# Substitutions in a nanobody designed against an SHSP domain-containing protein

The target was an SHSP domain-containing protein from the TACK group of archaea.

Target sequence, possibly a single domain of the protein: MVDQIKLSMDIPGVEKKNLELKVSEKTVIVRASAVIGKRNVHYYRRIDLPVEIDPDSVKARLTAGVLEITARIKPRGFREVTVE

Starting nanobody, numbered sequentially along the chain: QVQLVESGGGSVQAGGSLRLSCAASGYTSSIAAMGWFRQAPGKEREGVAALRTRDGSTYYADSVKGRFTVSLDNAKNTVYLQMNSLKPEDTALYYCAASRVWIEDYFPFSQWEYWGQGTQVTVSA

In silico complex, binder last:
């Protein structure tokens, strides 16, 4: 779909309760942790997006260790303005 | 914690072919994408081709589409770049790259987390 951006990350071992996802128009930040034995392992990734997105449109799903993120791309270009 | 080693570079006459290899080692189970970049003298590093490791989806720069093929051998953790119909403009240092992130239909430089040292490809007229 031309009006959406899709990205995915493999984050095996991470449960939803230990996953924090923050977004802006240009950036996705993923913070996550997993418990392996008694050890807490932390992950951090900042992803600079190639296009601006609408942050309110972001949807995220974590399934079988894969984080899938979709977002609408902000419209670009000129708008026609009505003269009153 | 991921190491990438390229091989297969060399010199070839225009119209010829080369096959580049990139072996990945270390913690490779989290790698979602592998790809190739190149940098010609005096130019910025540019994306050439990429592959999503989970399903084999590919991306190619317009300048190489139809001539280059990226592929993956999961058993060897090795990505290949088959370069056919080579042109002098393809002369560059070719880098293997890997990422834990796959971005559909885009090839942003900042996405790529792990880099090889590069292998030289020289195409003579």
């Amino acid at each position: 779909m031309v009006d959406q951006i899709k990205l995915s990350m493999d984050i095996p071992g991470v449960e939803k309760k230990n996953l924090e996802l923050k977004v802006s128009e240009k950036t996705v930040i993923v913070r996550a942790s997993a418990v392996i034995g008694k050890r807490n392992v932390h992950y951090y990734r900042r992803i600079d997006l190639p296009v601006e997105i609408d942050p309110d449109s972001v949807k995220a799903r974590l399934t079988a260790g894969v984080l899938e993120i979709t977002a609408r791309i902000k419209p670009r270009g000129f708008r026609e303005v009505t003269v009153e | 914690q991921v190491q990438l080693v390229e091989s297969g570079g060399g010199s070839v006459q225009a119209g010829g072919s080369l096959r580049l290899s990139c072996a990945a080692s270390g913690y490779t189970s989290s790698i979602a994408a592998m790809g190739w970049f190149r940098q010609a003298p005096g130019k910025e590093r540019e994306g050439v081709a990429a592959l999503r490791t989970r399903d084999g989806s590919t991306y190619y720069a317009d300048s190489v589409k139809g001539r280059f093929t990226v592929s993956l051998d999961n058993a060897k953790n090795t990505v290949y770049l088959q370069m056919n119909s080579l042109k002098p403009e393809d002369t560059a240092l070719y880098y293997c790259a890997a990422s834990r992130v796959w971005i559909e239909d885009y090839f942003p430089f900042s996405q790529w987390e792990y880099w090889g040292q590069g292998t030289q490809v020289t195409v003579s007229a």

All structures were predicted, and every statement about binding rests on a computed assessment of those structures rather than on measurement.

## 1. W102P

The CDR3 substitution W102P ranked far lower than the starting design and was discarded. The backbone of W102 had formed a hydrogen bond with that of target S8, whereas the mutant could not be placed on the target with confidence. Proline has no amide hydrogen and restricts backbone geometry, so it probably disrupted the pairing of CDR3 with this target strand.

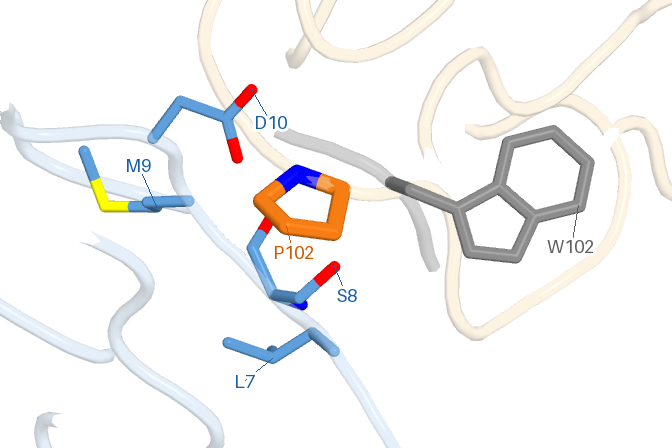
W102P overlaid on the earlier pose near target L7, S8, M9 and D10, with the old side chain gray, the new one orange and target residues blue. In every panel, a dashed line is a polar contact in that particular model; the description keeps to bonds found in a majority of the models.

## 2. R100W

R100W, also in CDR3, was predicted to be beneficial, and this mutant became the best design so far. Arginine had placed a positive charge near target R45. Tryptophan instead rested against that side chain, while binder E113 ceased to do so. An aromatic ring is a common partner for arginine, and the new contact may have helped in this background.

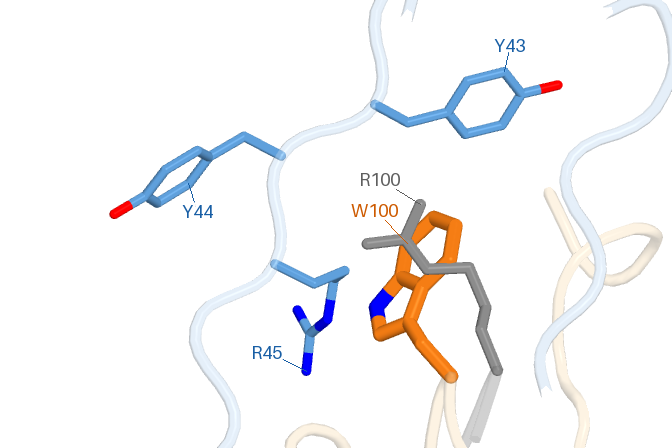
R100W beside target Y43, Y44 and R45.

## 3. Q111D

With Q111D in CDR3, the nanobody ranked lower, so glutamine was retained. Q111 had lain against target I47 and hydrogen-bonded to the backbone of target D48. The shorter aspartate lost these interactions and brought a negative charge close to D48. Either the lost contacts or the repulsion could account for the decline.

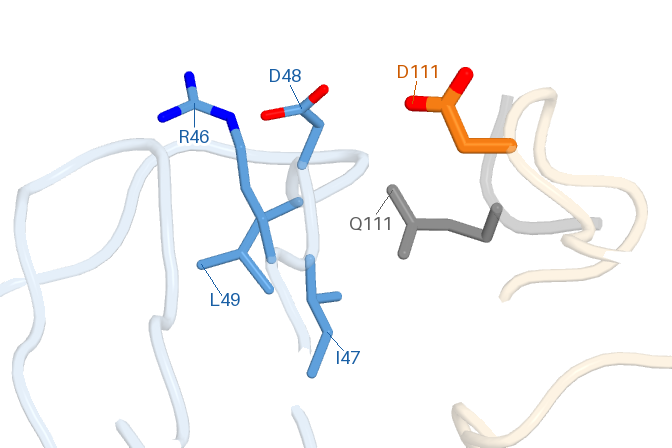
Q111D with target R46, I47, D48 and L49.

## 4. E104W

The CDR3 mutant E104W ranked higher and took over as the best design so far, retaining W100. Glutamate had formed a backbone hydrogen bond with target K6 and lain against that residue. Tryptophan preserved both interactions and extended the contact to target L7 and S8. Its broad ring probably helped by covering more of the strand.

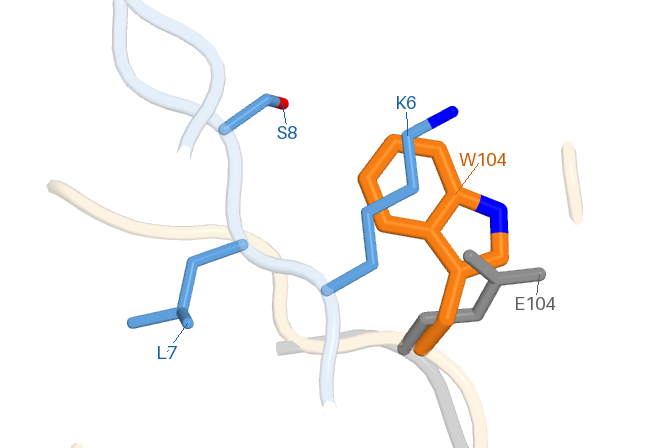
E104W alongside target K6, L7 and S8.

## 5. S29L

S29L in CDR1 was predicted to be neutral and was not carried forward. Serine had made no consistent contact with the target, while leucine reached target P12. These nonpolar side chains are chemically well matched, but their meeting brought no evident advantage.

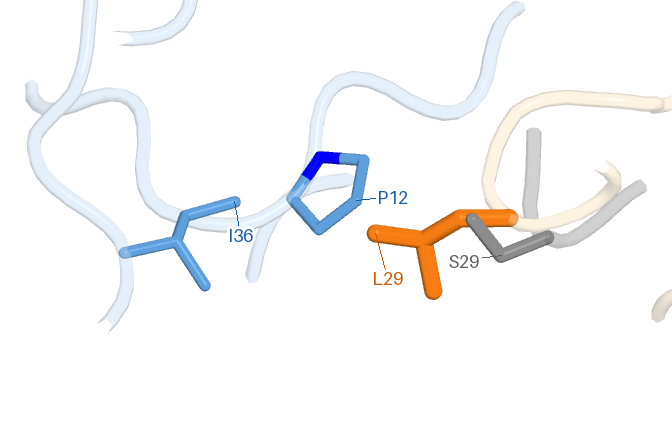
S29L near target P12 and I36.

## 6. Y106N

Y106N, in CDR3, was predicted to be deleterious and was set aside. Tyrosine had covered a hydrophobic patch formed by target I5, P50 and V51. The small, polar asparagine left this patch and only grazed target V2. Binder F107 took up contact with the same patch, but apparently could not compensate for the loss of a large hydrophobic side chain at 106.

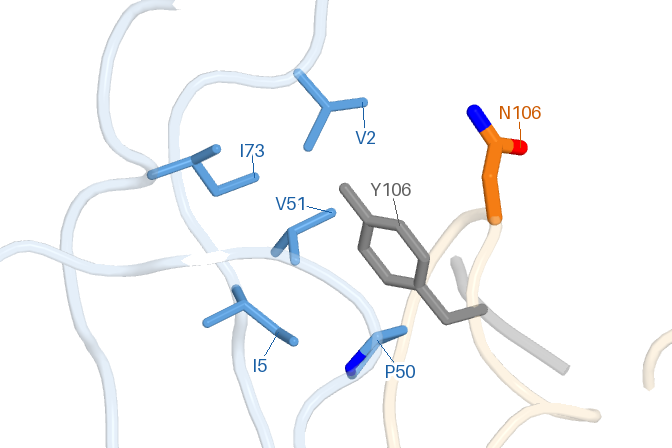
Y106N with target V2, I5, P50, V51 and I73.

## 7. W100R

The CDR3 reversion W100R ranked level with the best design so far, which kept its tryptophan. The ring's contact with target R45 gave way to an arginine that again lay near this like charge, but now also hydrogen-bonded to the backbone of target Y44. Binder V101 and E113 gained contact with R45, and binder Q111 formed a hydrogen bond to it involving the backbone.

These interactions may have offset the loss of the ring. The earlier advantage of W100 therefore seemed to depend on context, since it was not apparent with W104 present.

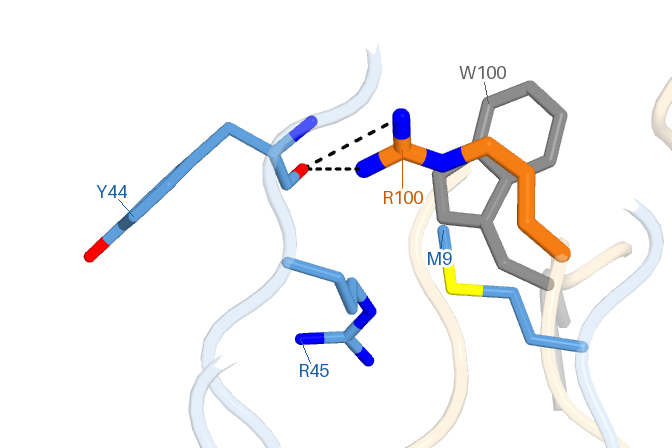
W100R near target M9, Y44 and R45.

## 8. R52F

In CDR2, R52F ranked lower and was not adopted. Arginine had hydrogen-bonded to target S8, whereas phenylalanine could only lie against it. Binder W100 gained contact with target I47, but this did not rescue the mutant. The result suggested that a polar partner suited S8 better at this position than a nonpolar ring.

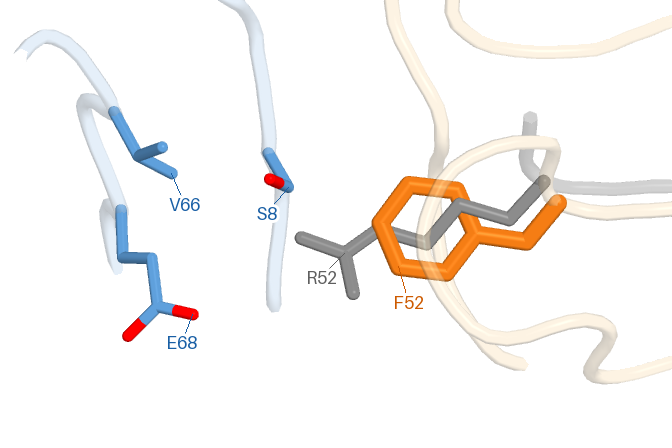
R52F with target S8, V66 and E68.

## 9. W104A

Truncating the CDR3 side chain with W104A was predicted to be deleterious, and tryptophan stayed. Alanine kept the backbone hydrogen bond with target K6 but lost the ring's contacts with target K6, L7 and S8. Together with the glutamate comparison, this suggested that the benefit of W104 came from side-chain coverage, because the backbone bond was common to all three residues.

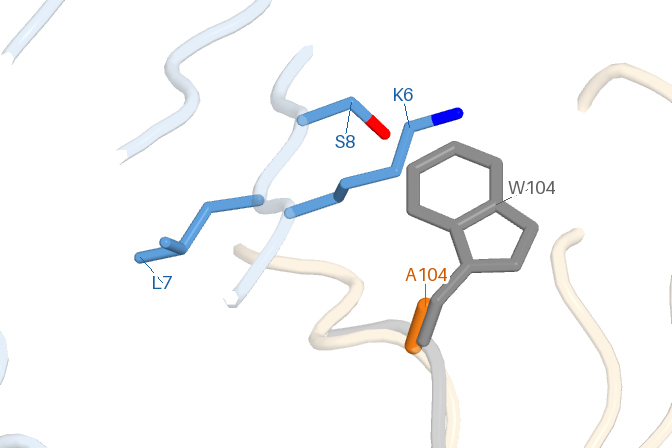
W104A alongside target K6, L7 and S8.

## 10. Y106M

Y106M in CDR3 left the ranking essentially unchanged and was not kept. Like tyrosine, methionine covered target I5, P50 and V51. In addition, binder I103 reached target P50, and binder Q111 hydrogen-bonded to the backbone of target R46. Set against the asparagine mutant, this implied that position 106 needed hydrophobic bulk, though not necessarily an aromatic ring.

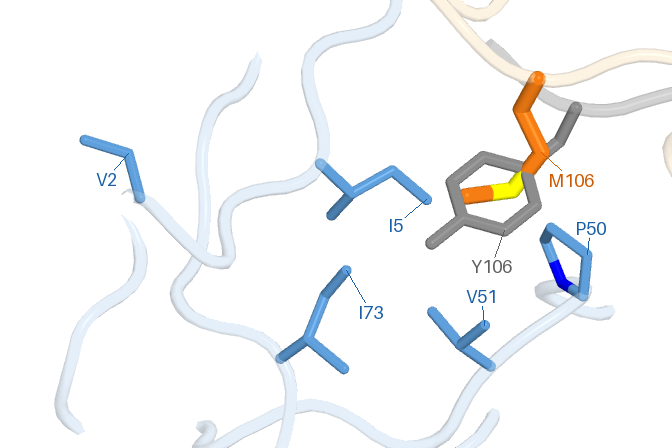
Y106M with target V2, I5, P50, V51 and I73.

## 11. S30D

The CDR1 substitution S30D was predicted to be neutral, so serine remained. Its hydrogen bond to target R45 became a salt bridge with aspartate, and binder W100 gained contacts with target R46 and I47. Although the charges were complementary, one polar interaction had replaced another, and the cost of stripping water from a carboxylate may have cancelled any gain.

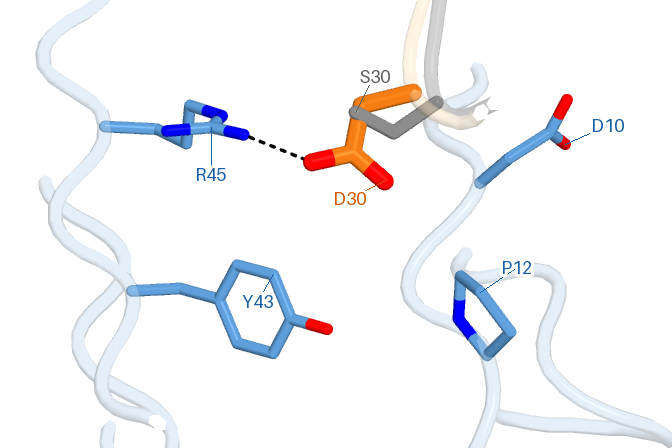
S30D near target D10, P12, Y43 and R45.

## 12. R54L

R54L in CDR2 ranked neither higher nor lower and was not carried forward. Arginine had formed a salt bridge with target D10 while resting against target V66. Leucine preserved only the V66 contact. The salt bridge thus appeared dispensable, at least when a hydrophobic side chain took the arginine's place.

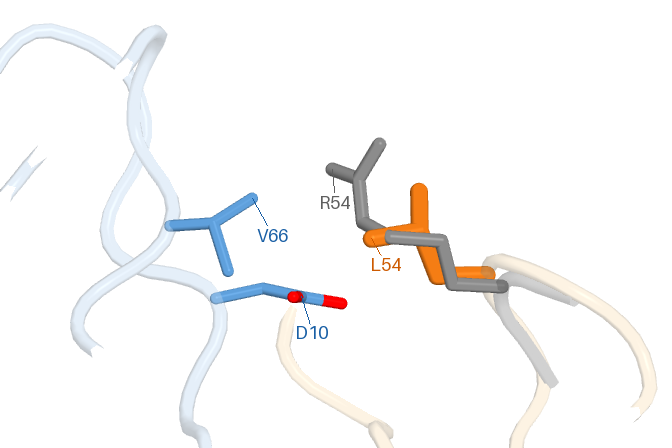
R54L with target D10 and V66.

## 13. V101R

The CDR3 mutant V101R ranked far lower and was discarded. Valine had nestled among target L7, M9 and I47, and with arginine no reliable binding arrangement was predicted. A long, charged side chain was probably incompatible with this hydrophobic site, both in size and in the cost of burying its charge.

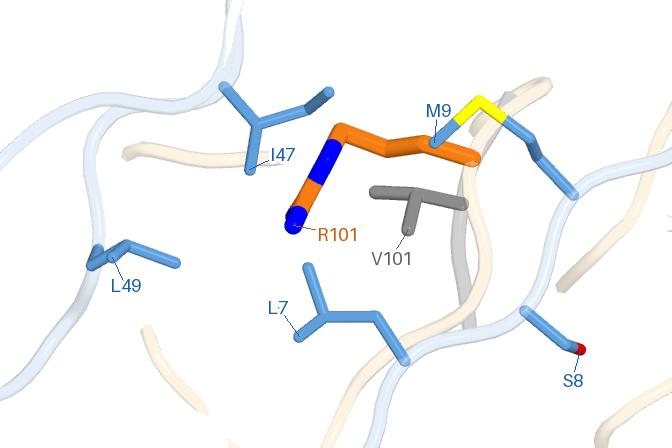
V101R overlaid on the earlier pose, with target L7, S8, M9, I47 and L49.

## 14. S110K

A neutral effect was predicted for S110K in CDR3, and the best design so far was unchanged. Serine had only brushed target D48, and lysine made no lasting target contact despite its opposite charge. Binder W100 gained contacts with target M9 and I47, without evident benefit. Position 110 seemed to contribute little to the interface.

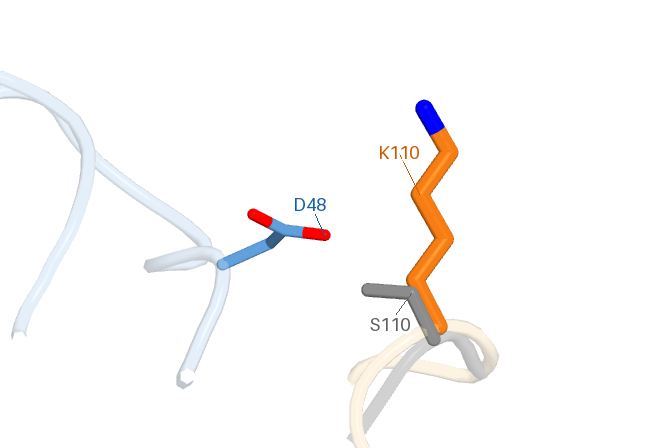
S110K near target D48.

## 15. W102Y

W102Y in CDR3 ranked higher and became the best design so far, with W100 and W104 retained. Tyrosine made the same backbone hydrogen bond with target S8 as tryptophan had, so the contacts did not explain the improvement. Both aromatic residues are well suited to strand conformations, and the smaller ring may simply have been easier to accommodate.

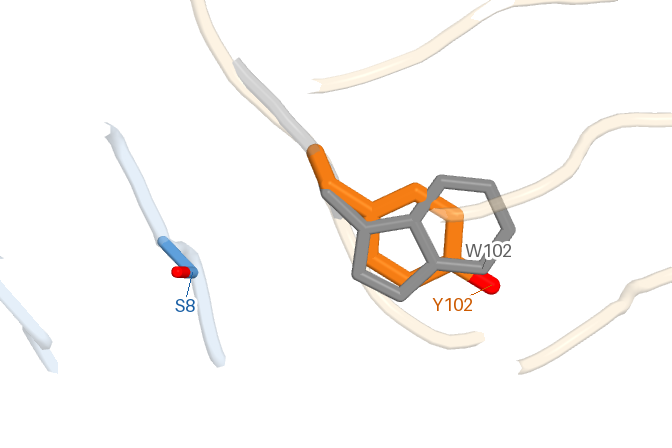
W102Y beside target S8.

## 16. P108G

P108G, in CDR3, was predicted to be neutral, and proline was kept. The proline ring had rested on target P50, which glycine scarcely reached. Binder R52 also lost a salt bridge with target E68. Neither interaction appeared essential, and the loop tolerated a much more flexible residue here.

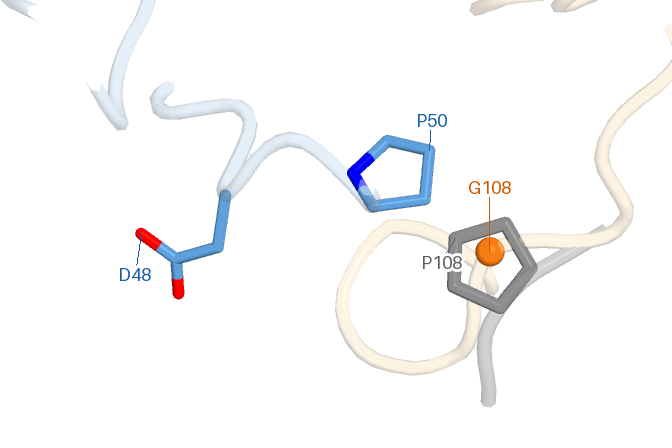
P108G with target D48 and P50.

## 17. A32S

In CDR1, A32S ranked about the same as the best design so far and was not adopted. Alanine had made only glancing contact with target S8, M9 and D10, while serine formed a hydrogen bond to the backbone of D10. The new bond may have done little more than replace bonds to water.

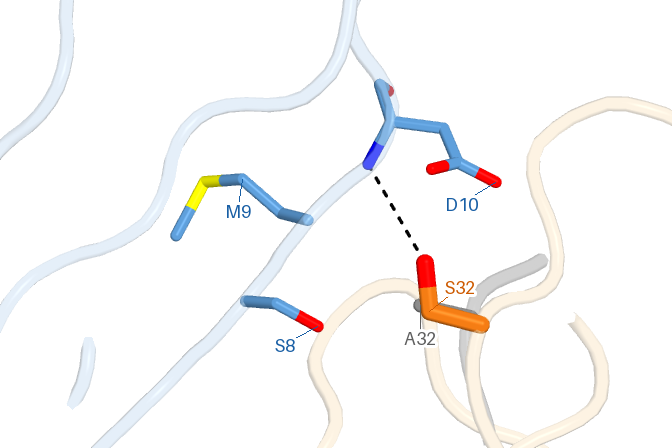
A32S near target S8, M9 and D10.

## 18. Y102D

The CDR3 substitution Y102D was predicted to be strongly deleterious, so tyrosine was retained. Y102 had paired with target S8 through the backbone, but the mutant had no dependable modelled position on the target. Unlike proline, aspartate keeps its amide hydrogen, so that alone was evidently insufficient. Both residues are poor strand formers compared with tryptophan and tyrosine, which offered a plausible common explanation, although the loss of aromatic bulk could also have mattered.

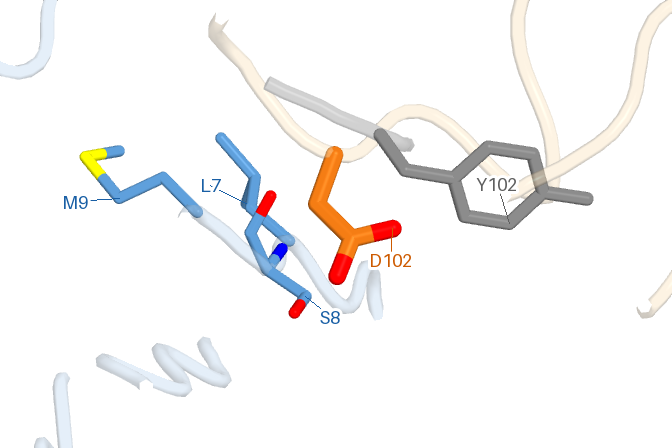
Y102D overlaid on the earlier pose, with target L7, S8 and M9.

## The final design and the preferences of the target

The best design overall carried R100W+W102Y+E104W, all in CDR3. It ranked far higher than the starting nanobody, and its interface was predicted with confidence.

Final sequence: QVQLVESGGGSVQAGGSLRLSCAASGYTSSIAAMGWFRQAPGKEREGVAALRTRDGSTYYADSVKGRFTVSLDNAKNTVYLQMNSLKPEDTALYYCAASWVYIWDYFPFSQWEYWGQGTQVTVSA

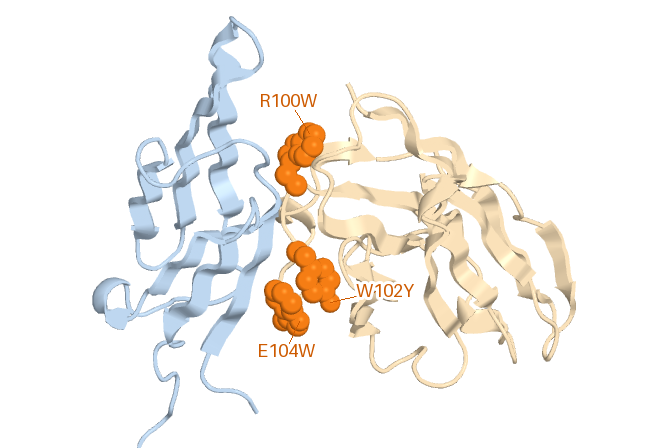
The final complex, with the target pale blue, the nanobody pale orange and the side chains that differ from the start shown as orange spheres.

The predictions favored a CDR3 that ran along the target strand from I5 to M9, with backbone hydrogen bonds from binder 102 to target S8 and from binder 104 to target K6. Aromatic side chains suited both positions: tyrosine did best at 102, and tryptophan at 104, where it covered target K6, L7 and S8.

Hydrophobic residues carried much of the remaining interface. The models favored the compact binder V101 against target L7, M9 and I47, and a bulky tyrosine or methionine at 106 against target I5, P50 and V51. Binder I103 lay against target I5 and L7, but was never varied. Among polar contacts, the predictions preferred binder R52 hydrogen-bonding to target S8 and binder Q111 to the backbone of target D48. Tryptophan at 100 suited target R45, although its advantage depended on the background.

The predictions argued most strongly against proline or aspartate at binder position 102 and arginine at 101. They also disfavored alanine at 104, asparagine at 106, phenylalanine at 52 and aspartate at 111 beside target D48. The substitutions tried in CDR1 and at 54, 108 and 110 were tolerated but offered no predicted gain, even when they added a contact.